# Antibody Fv designs against a DUF6950 domain protein

The target was a DUF6950 domain-containing protein from Ascidiaceihabitans.

Target sequence: MTFTRLPDWRKHLLAYLQQTARTPFEEGLNDCALFVAGGVLAMTGHDFAAPYRGQYSTTVGGMRLLRDNGFADHIALAKSHLPTKPLAFANVGDAAVMPSSDGPALGIVQGPNVYVLAPSGLAHLPLTNATEILGV

Starting Fv, numbered sequentially along each of VH and VL: VH: QVQLQESGPGLVKPSETLSLTCTVSGYSISSDVVLNWIRQPFGKGLEWMGYIYLSGTTDFNPSLKNRVTISRDTSKNQFSLKLSSVTAADTAVYYCARYSAGQGIAYWGQGTTVTVSS VL: DIQMTQSPSSLSASVGDRVTITCRASQDLSDFVNWYQQKPGKAPKLLIYYSDSLESGVPSRFSGSGSGTDYTFTISSLQPEDIATYFCQQSVYYPATFGGGTKLEIK

This is the structural model for those sequences.
Amino acid sequence: MTFTRLPDWRKHLLAYLQQTARTPFEEGLNDCALFVAGGVLAMTGHDFAAPYRGQYSTTVGGMRLLRDNGFADHIALAKSHLPTKPLAFANVGDAAVMPSSDGPALGIVQGPNVYVLAPSGLAHLPLTNATEILGV
Amino acid sequence: QVQLQESGPGLVKPSETLSLTCTVSGYSISSDVVLNWIRQPFGKGLEWMGYIYLSGTTDFNPSLKNRVTISRDTSKNQFSLKLSSVTAADTAVYYCARYSAGQGIAYWGQGTTVTVSS
Amino acid sequence: DIQMTQSPSSLSASVGDRVTITCRASQDLSDFVNWYQQKPGKAPKLLIYYSDSLESGVPSRFSGSGSGTDYTFTISSLQPEDIATYFCQQSVYYPATFGGGTKLEIK
């Protein structure tokens, strides 16, 4: 693990999720690619997406920026910072790779559910949908 | 109301395979659960043996040296444990259990005692 | 494997006493510690999860606290029905591990 959780990480994560639920979806600021990085920032104080935040305004622009920095997608970026762990050891605050019709997405584990950020807002899906867990 | 119940032979000879079944009621095992086997040698602490996830993915305690297999039969709402090459050290109470991420193990079977003896 | 060092291994106390049991982990567990009660001949029962969250239906005299490597389980006022063995548990690191247990008896 590259990062250590803050003593009050539970409070910070809850506040982040509540704020995200109220914040409009916006590419480059509050989008599915930045969602997990924002959670990690709230829990640890470190933002592995800092080079990308605010640097694009379209999906294509964000993908190009990732590829220019050597990452195929936002999941590859997250995996470069967060270790893989067994599915059964998923804990609140860990990241989950979730299948979707638009390709794999990242979410934040919250018990039996995983929160994901989509253009329609913050949604939750069963943890059992996850294909990988990344430890925070 | 979720219930788990272990079943199988209570006596197993050394070097043979211990085989247990957990029957689940009140909930479908084809749903969102992580199903575990846990054992407790007599007068000792609990030892996690392994799990099976809804996808069929399994993981096992390395201390069991690949002697463990866990499988499921969703049509019977059951999951099973096989422990090969047993010795007296495998004498224990065996529990099946349901885990929920971030909430620990809230549902346990009653336990079944397995004795390994000639 | 993560060592969960539980102390004391046994304890006698009177009804109404405050009882404290500790677990020390060999690594930081980020508050992911569970506490179980096991009565003789019965399966364990989950009391506390996530270090300090009370499982549904568990009396409020039971509580948990701690962070990092040091975790504490407390019974604020011991009752006769609390005779049991108590275990801590972690499932952050593979494989999941339990503490050695604390046998609690009433004087």

Binding was never measured; all structures and outcomes here were computed predictions.

1. With threonine in place of VH Gly102, the target was predicted to be bound worse than by the starting design, which served as the baseline. This CDR-H3 glycine had only grazed target Ala90 and Asn91. Threonine added a branched side chain and restricted the backbone, but the design could not be placed reliably on the target, so no new contact explained the loss.

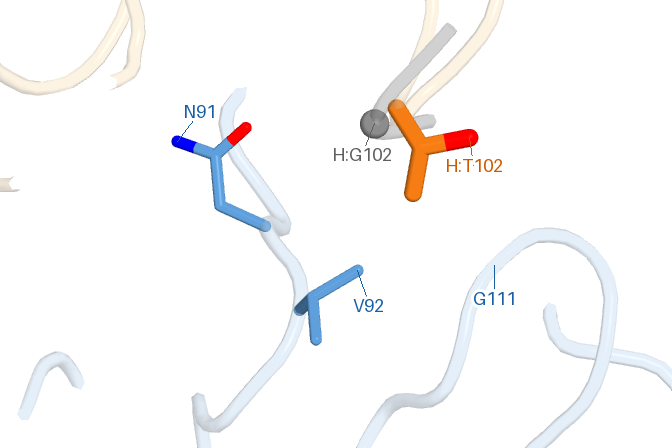
Threonine in place of VH Gly102, with the old side chain gray, the new one orange, and target Asn91, Val92 and Gly111 blue. Dashes in these pictures mark polar contacts in a single prediction; only those that persist from model to model count as bonds in the text.

2. For leucine in place of VL Ser30, the prediction was that binding went sharply down. The serine, in CDR-L1, had rested against target Arg5, and with leucine the complex had no well-defined arrangement. A small, neutral, polar residue may have suited the space beside that arginine better than a bulky hydrocarbon.

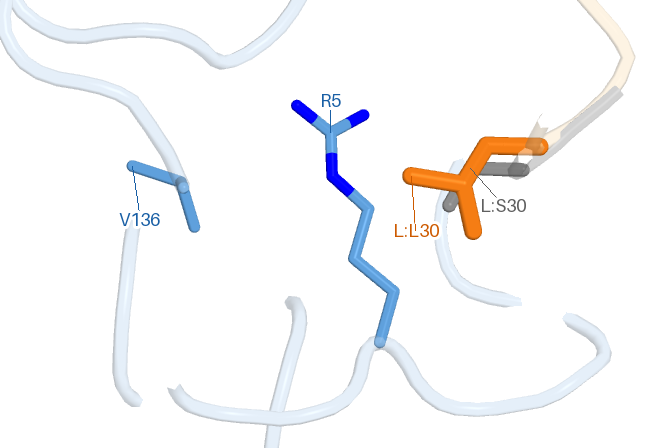
Leucine in place of VL Ser30, with target Arg5 and Val136.

3. Predicted affinity with asparagine in place of VH Gly102 was compromised. The glycine's light touch on target Ala90 and Asn91 gave way to an uncertain binding mode. An amide can both donate and accept hydrogen bonds, but nothing showed that this one had found a partner, and the cause of the drop remained unclear.

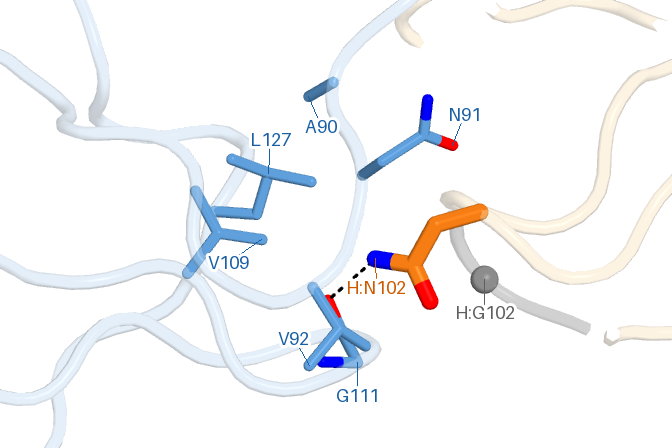
Asparagine in place of VH Gly102, with target Ala90, Asn91, Val92, Val109, Gly111 and Leu127.

4. With methionine in place of VH Asp59, aspartate in place of VH Tyr99 and valine in place of VL Pro95, the target was expected to be bound worse than by the baseline. All three original residues had made marginal contacts: Asp59 in CDR-H2 with target Pro86, Tyr99 in CDR-H3 with target Ala88, Ala90 and Asn91, and Pro95 in CDR-L3 with target Phe89. The design relocated a negative charge and removed a proline that may have shaped its loop. It docked ambiguously, and no one swap could be blamed.

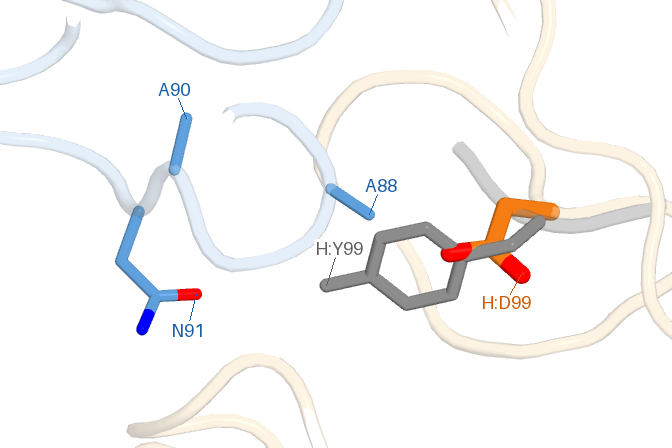
Aspartate in place of VH Tyr99, laid onto the baseline's pose, with target Ala88, Ala90 and Asn91.

5. The call for methionine in place of VH Tyr51 was a steep fall in predicted binding. The CDR-H2 tyrosine had lain against target Ala88, while the methionine design gave no dependable contacts. A flat, rigid ring probably offered that small alanine a better surface than a flexible chain could.

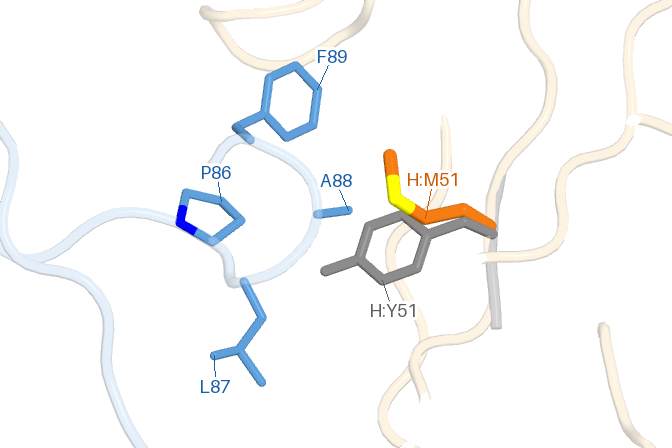
Methionine in place of VH Tyr51, laid onto the baseline's pose, with target Pro86, Leu87, Ala88 and Phe89.

6. Modelled affinity with isoleucine in place of VH Asp32, phenylalanine in place of VH Leu54 and leucine in place of VL Ala96 was severely compromised. Asp32 in CDR-H1 and Leu54 in CDR-H2 had both met target Thr128, and Ala96 in CDR-L3 had sat against target Phe89. Each swap added hydrophobic bulk where the surfaces already touched, so crowding was plausible, but the model was too uncertain to locate any.

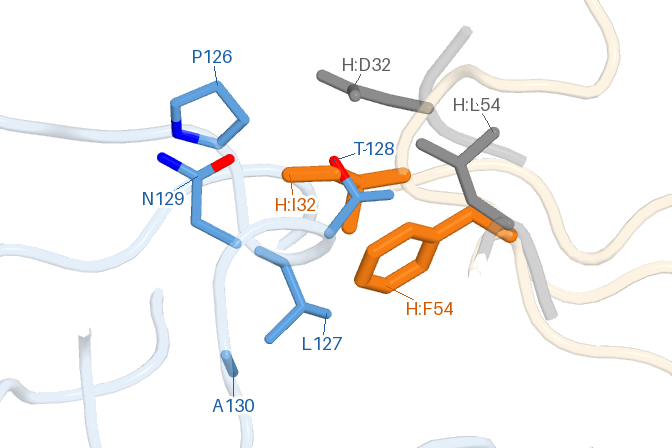
Isoleucine in place of VH Asp32 and phenylalanine in place of VH Leu54, laid onto the baseline's pose, with target Pro126 through Ala130.

7. With leucine in place of VH Tyr99, the target was predicted to be held less well than by the baseline. The tyrosine had only brushed target Ala88, Ala90 and Asn91, yet the leucine design found no convincing fit. Those slight contacts did not explain the result, although the position may have needed a long side chain able to donate a hydrogen bond.

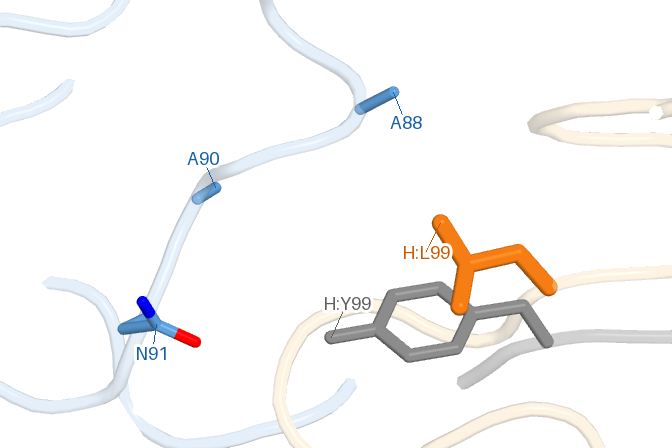
Leucine in place of VH Tyr99, with target Ala88, Ala90 and Asn91.

8. For lysine in place of VL Val92, the prediction was that binding went up. The CDR-L3 valine had skimmed target Lys85, Phe89 and Asn91, whereas the lysine made a hydrogen bond from its own backbone to target Lys85. Target Phe89 also changed partners, gaining VH Tyr51 and losing VL Ser91. Since the new bond did not use the lysine's charged tip, the benefit may have come from a small shift in how the loop sat. This design became the baseline.

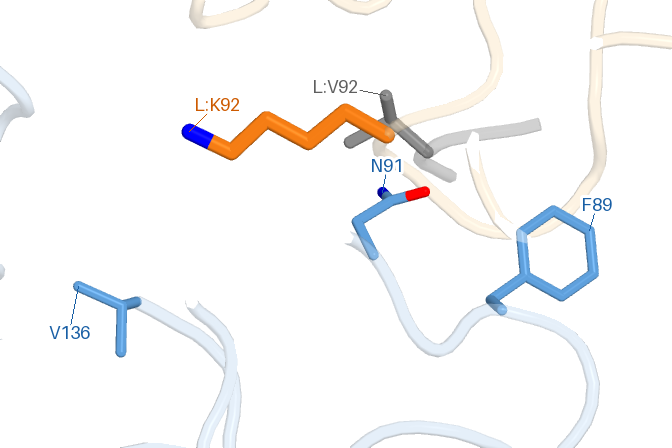
Lysine in place of VL Val92, with target Phe89, Asn91 and Val136.

9. Expected affinity with arginine in place of VL Phe32 was badly compromised. In the baseline, this CDR-L1 ring had nestled among target Arg5, Trp9 and Asn91. With arginine, the Fv had no clear position on the target. The swap likely gave up close aromatic packing, and it may also have set a positive charge against that of target Arg5.

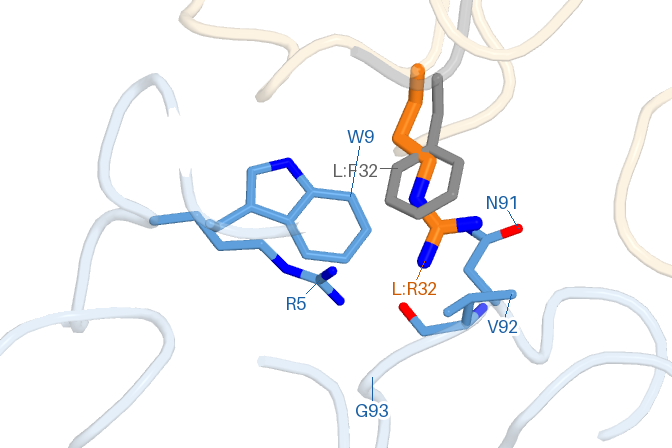
Arginine in place of VL Phe32, laid onto the baseline's pose, with target Arg5, Trp9, Asn91, Val92 and Gly93.

10. With asparagine in place of VL Asp31, the target was predicted to be bound far worse than by the baseline. The CDR-L1 aspartate had formed a hydrogen bond to target Trp9 and a salt bridge with target Arg10, and no trustworthy complex emerged without it. Asparagine has nearly the same size and shape, which pointed to the negative charge as the feature that mattered.

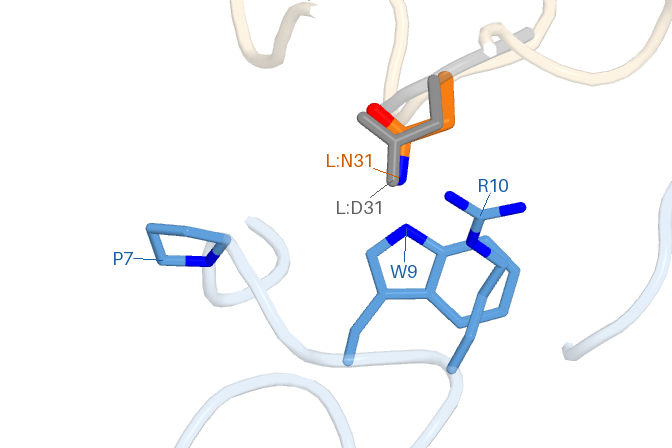
Asparagine in place of VL Asp31, laid onto the baseline's pose, with target Pro7, Trp9 and Arg10.

11. The call for leucine in place of VH Tyr53, alanine in place of VH Gly102 and aspartate in place of VL Lys92 was a large drop in computed binding. Tyr53 in CDR-H2 had leaned on target Leu87, Gly102 had lightly touched target Ala90 and Asn91, and the Lys92 backbone had bonded to target Lys85. The design removed a ring, stiffened CDR-H3 and reversed a charge all at once. Its placement was unresolved, and the three effects could not be separated.

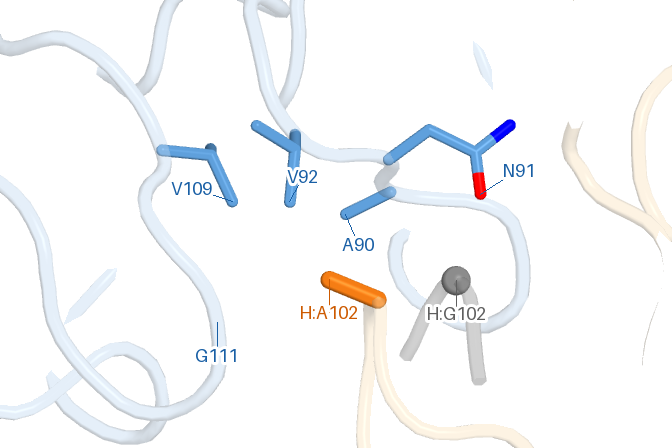
Alanine in place of VH Gly102, with target Ala90, Asn91, Val92, Val109 and Gly111.

12. Predicted affinity with tyrosine in place of VL Phe32 was greatly reduced. Only a hydroxyl was added to the ring that had fitted against target Arg5, Trp9 and Asn91, yet the binding mode became doubtful. Together with design 9, this suggested a snug site with little tolerance for a longer side chain ending in a polar group.

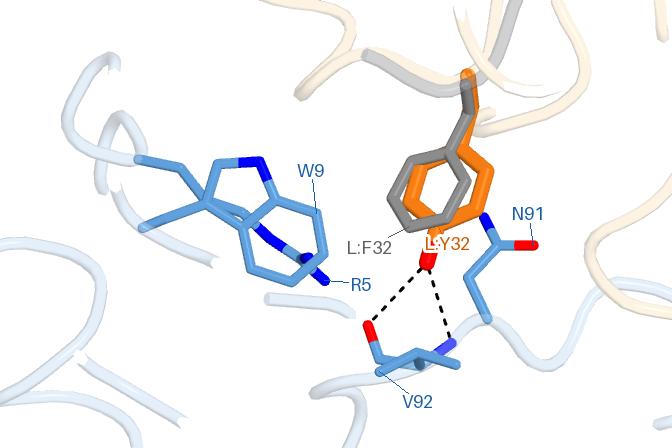
Tyrosine in place of VL Phe32, with target Arg5, Trp9, Asn91 and Val92.

13. With aspartate in place of VL Ser30, the target was expected to be bound more weakly than by the baseline. The serine had contacted target Arg5 and made a hydrogen bond through its backbone to target Trp9. A carboxylate could in principle pair with the arginine, but no reliable structure supported such a bridge. Leucine had also fared poorly here, so serine's small size seemed to matter more than a complementary charge.

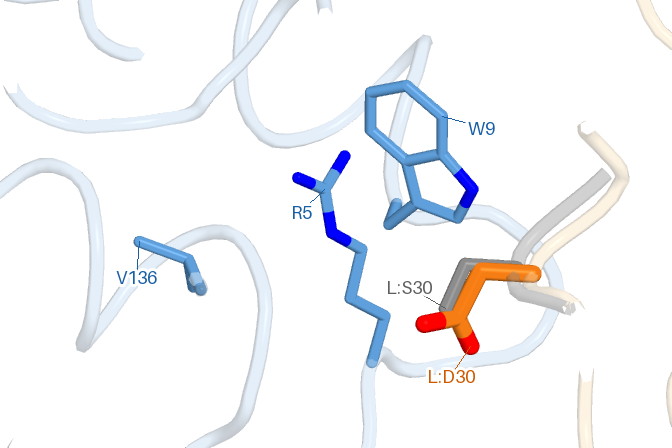
Aspartate in place of VL Ser30, with target Arg5, Trp9 and Val136.

14. For leucine in place of VH Val34, glutamate in place of VH Tyr99 and methionine in place of VL Lys92, the prediction was that binding fell steeply. Val34 in CDR-H1 had pressed against target Ala88, Tyr99 had just reached target Ala88 and Asn91, and Lys92 had made its backbone bond to target Lys85. The new contacts could not be read with confidence. Extra bulk near the alanine or an unpaired acid might have contributed, but neither was tested alone.

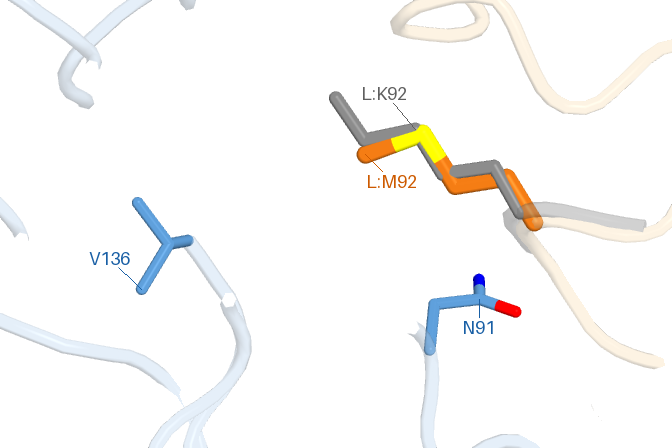
Methionine in place of VL Lys92, laid onto the baseline's pose, with target Asn91 and Val136.

15. Modelled affinity with leucine in place of VH Ala101 was greatly improved. The CDR-H3 alanine had scarcely reached target Ala90, while the leucine packed against target Ala88 and Leu127. Nearby, VH Tyr99 gained a hydrogen bond to the backbone of target Ala88. The longer aliphatic side chain probably covered a hydrophobic patch that alanine had left open, and may have steadied the loop for that bond. This design, still carrying VL Lys92, became the baseline.

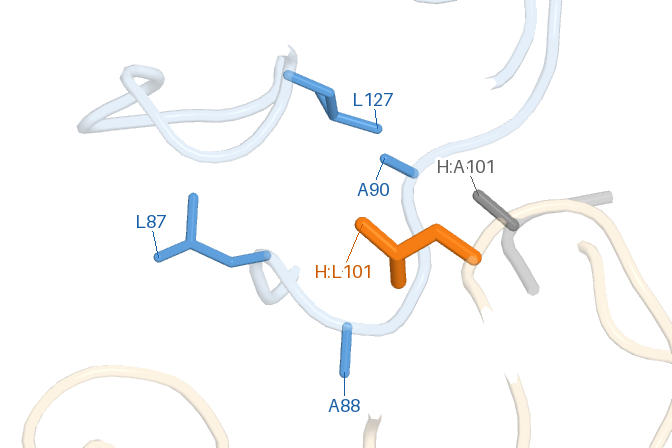
Leucine in place of VH Ala101, with target Leu87, Ala88, Ala90 and Leu127.

16. With arginine in place of VH Tyr99, threonine in place of VH Gly102 and glutamate in place of VL Tyr93, the target was predicted to be bound better than by the baseline. The arginine kept the hydrogen bond to the backbone of target Ala88. The threonine settled against target Asn91 and Gly111, where glycine had only grazed target Ala90 and Asn91. The CDR-L3 glutamate, like the tyrosine before it, hardly met target Phe89. VL Lys92 gained a bond from its backbone to target Asn91, and its positive charge no longer lay close to target Arg5. No single swap could be credited, though the contrast with design 1 suggested that threonine's effect depended on its neighbors. All three swaps were kept.

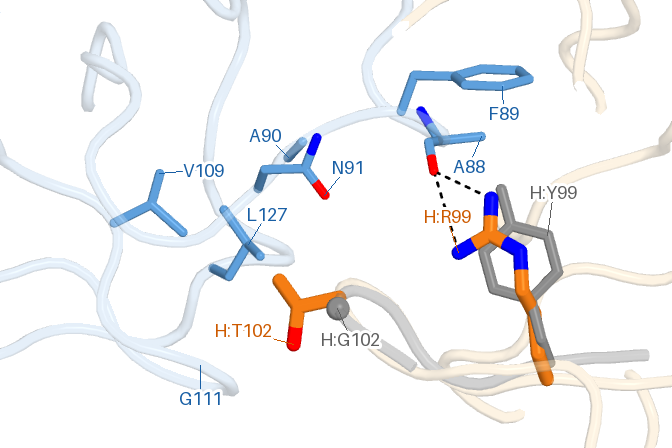
Threonine in place of VH Gly102 and arginine in place of VH Tyr99, with target Ala88 through Asn91, Val109, Gly111 and Leu127.

Design 16 was the best overall, with a confidently modelled interface and predicted binding far better than at the start. It carried VH Arg99, Leu101 and Thr102, along with VL Lys92 and Glu93.

Final Fv: VH: QVQLQESGPGLVKPSETLSLTCTVSGYSISSDVVLNWIRQPFGKGLEWMGYIYLSGTTDFNPSLKNRVTISRDTSKNQFSLKLSSVTAADTAVYYCARRSLTQGIAYWGQGTTVTVSS VL: DIQMTQSPSSLSASVGDRVTITCRASQDLSDFVNWYQQKPGKAPKLLIYYSDSLESGVPSRFSGSGSGTDYTFTISSLQPEDIATYFCQQSKEYPATFGGGTKLEIK

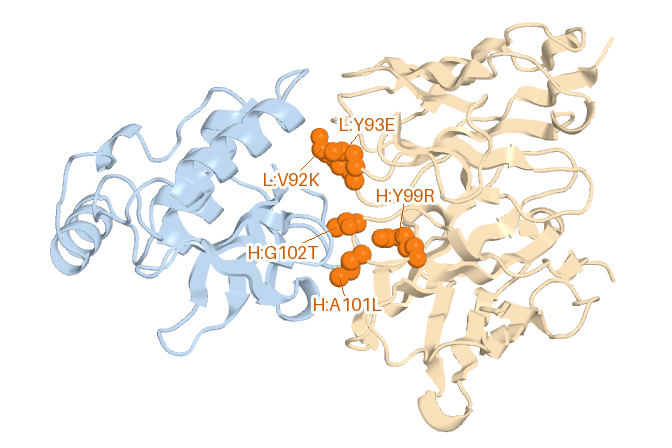
The whole final complex, with the target pale blue, the Fv pale orange and the side chains that differ from the start as orange spheres.

Around target Arg5, Trp9 and Arg10, the predictions favored keeping CDR-L1 as it began: a small serine at VL 30, an acid at VL 31 to pair with target Arg10, and a plain phenylalanine ring at VL 32. VL Tyr50 and Asp52 added packing and a second salt bridge there, but were never varied.

Along target Lys85 to Asn91 and at target Leu127, they favored hydrophobic packing supported by hydrogen bonds involving the backbone. The clearest gain came from leucine at VH 101, and lysine at VL 92 also helped on its own. An aromatic ring was preferred at VH 51, which in the final model surrounded target Phe89 together with VH Trp48, VL Tyr94 and VL Ala96. A long hydrogen-bond donor, tyrosine or arginine, appeared to suit VH 99. Threonine at VH 102 was favored only in combination with other swaps.

The predictions argued against neutralizing VL Asp31, enlarging VL Ser30, giving VL 32 a polar tip, and using methionine at VH 51 or leucine at VH 99. Acids at VH 99 and extra bulk at VH 34, VH 54 or VL 96 also went with weaker predicted binding, although each was tried only alongside other swaps.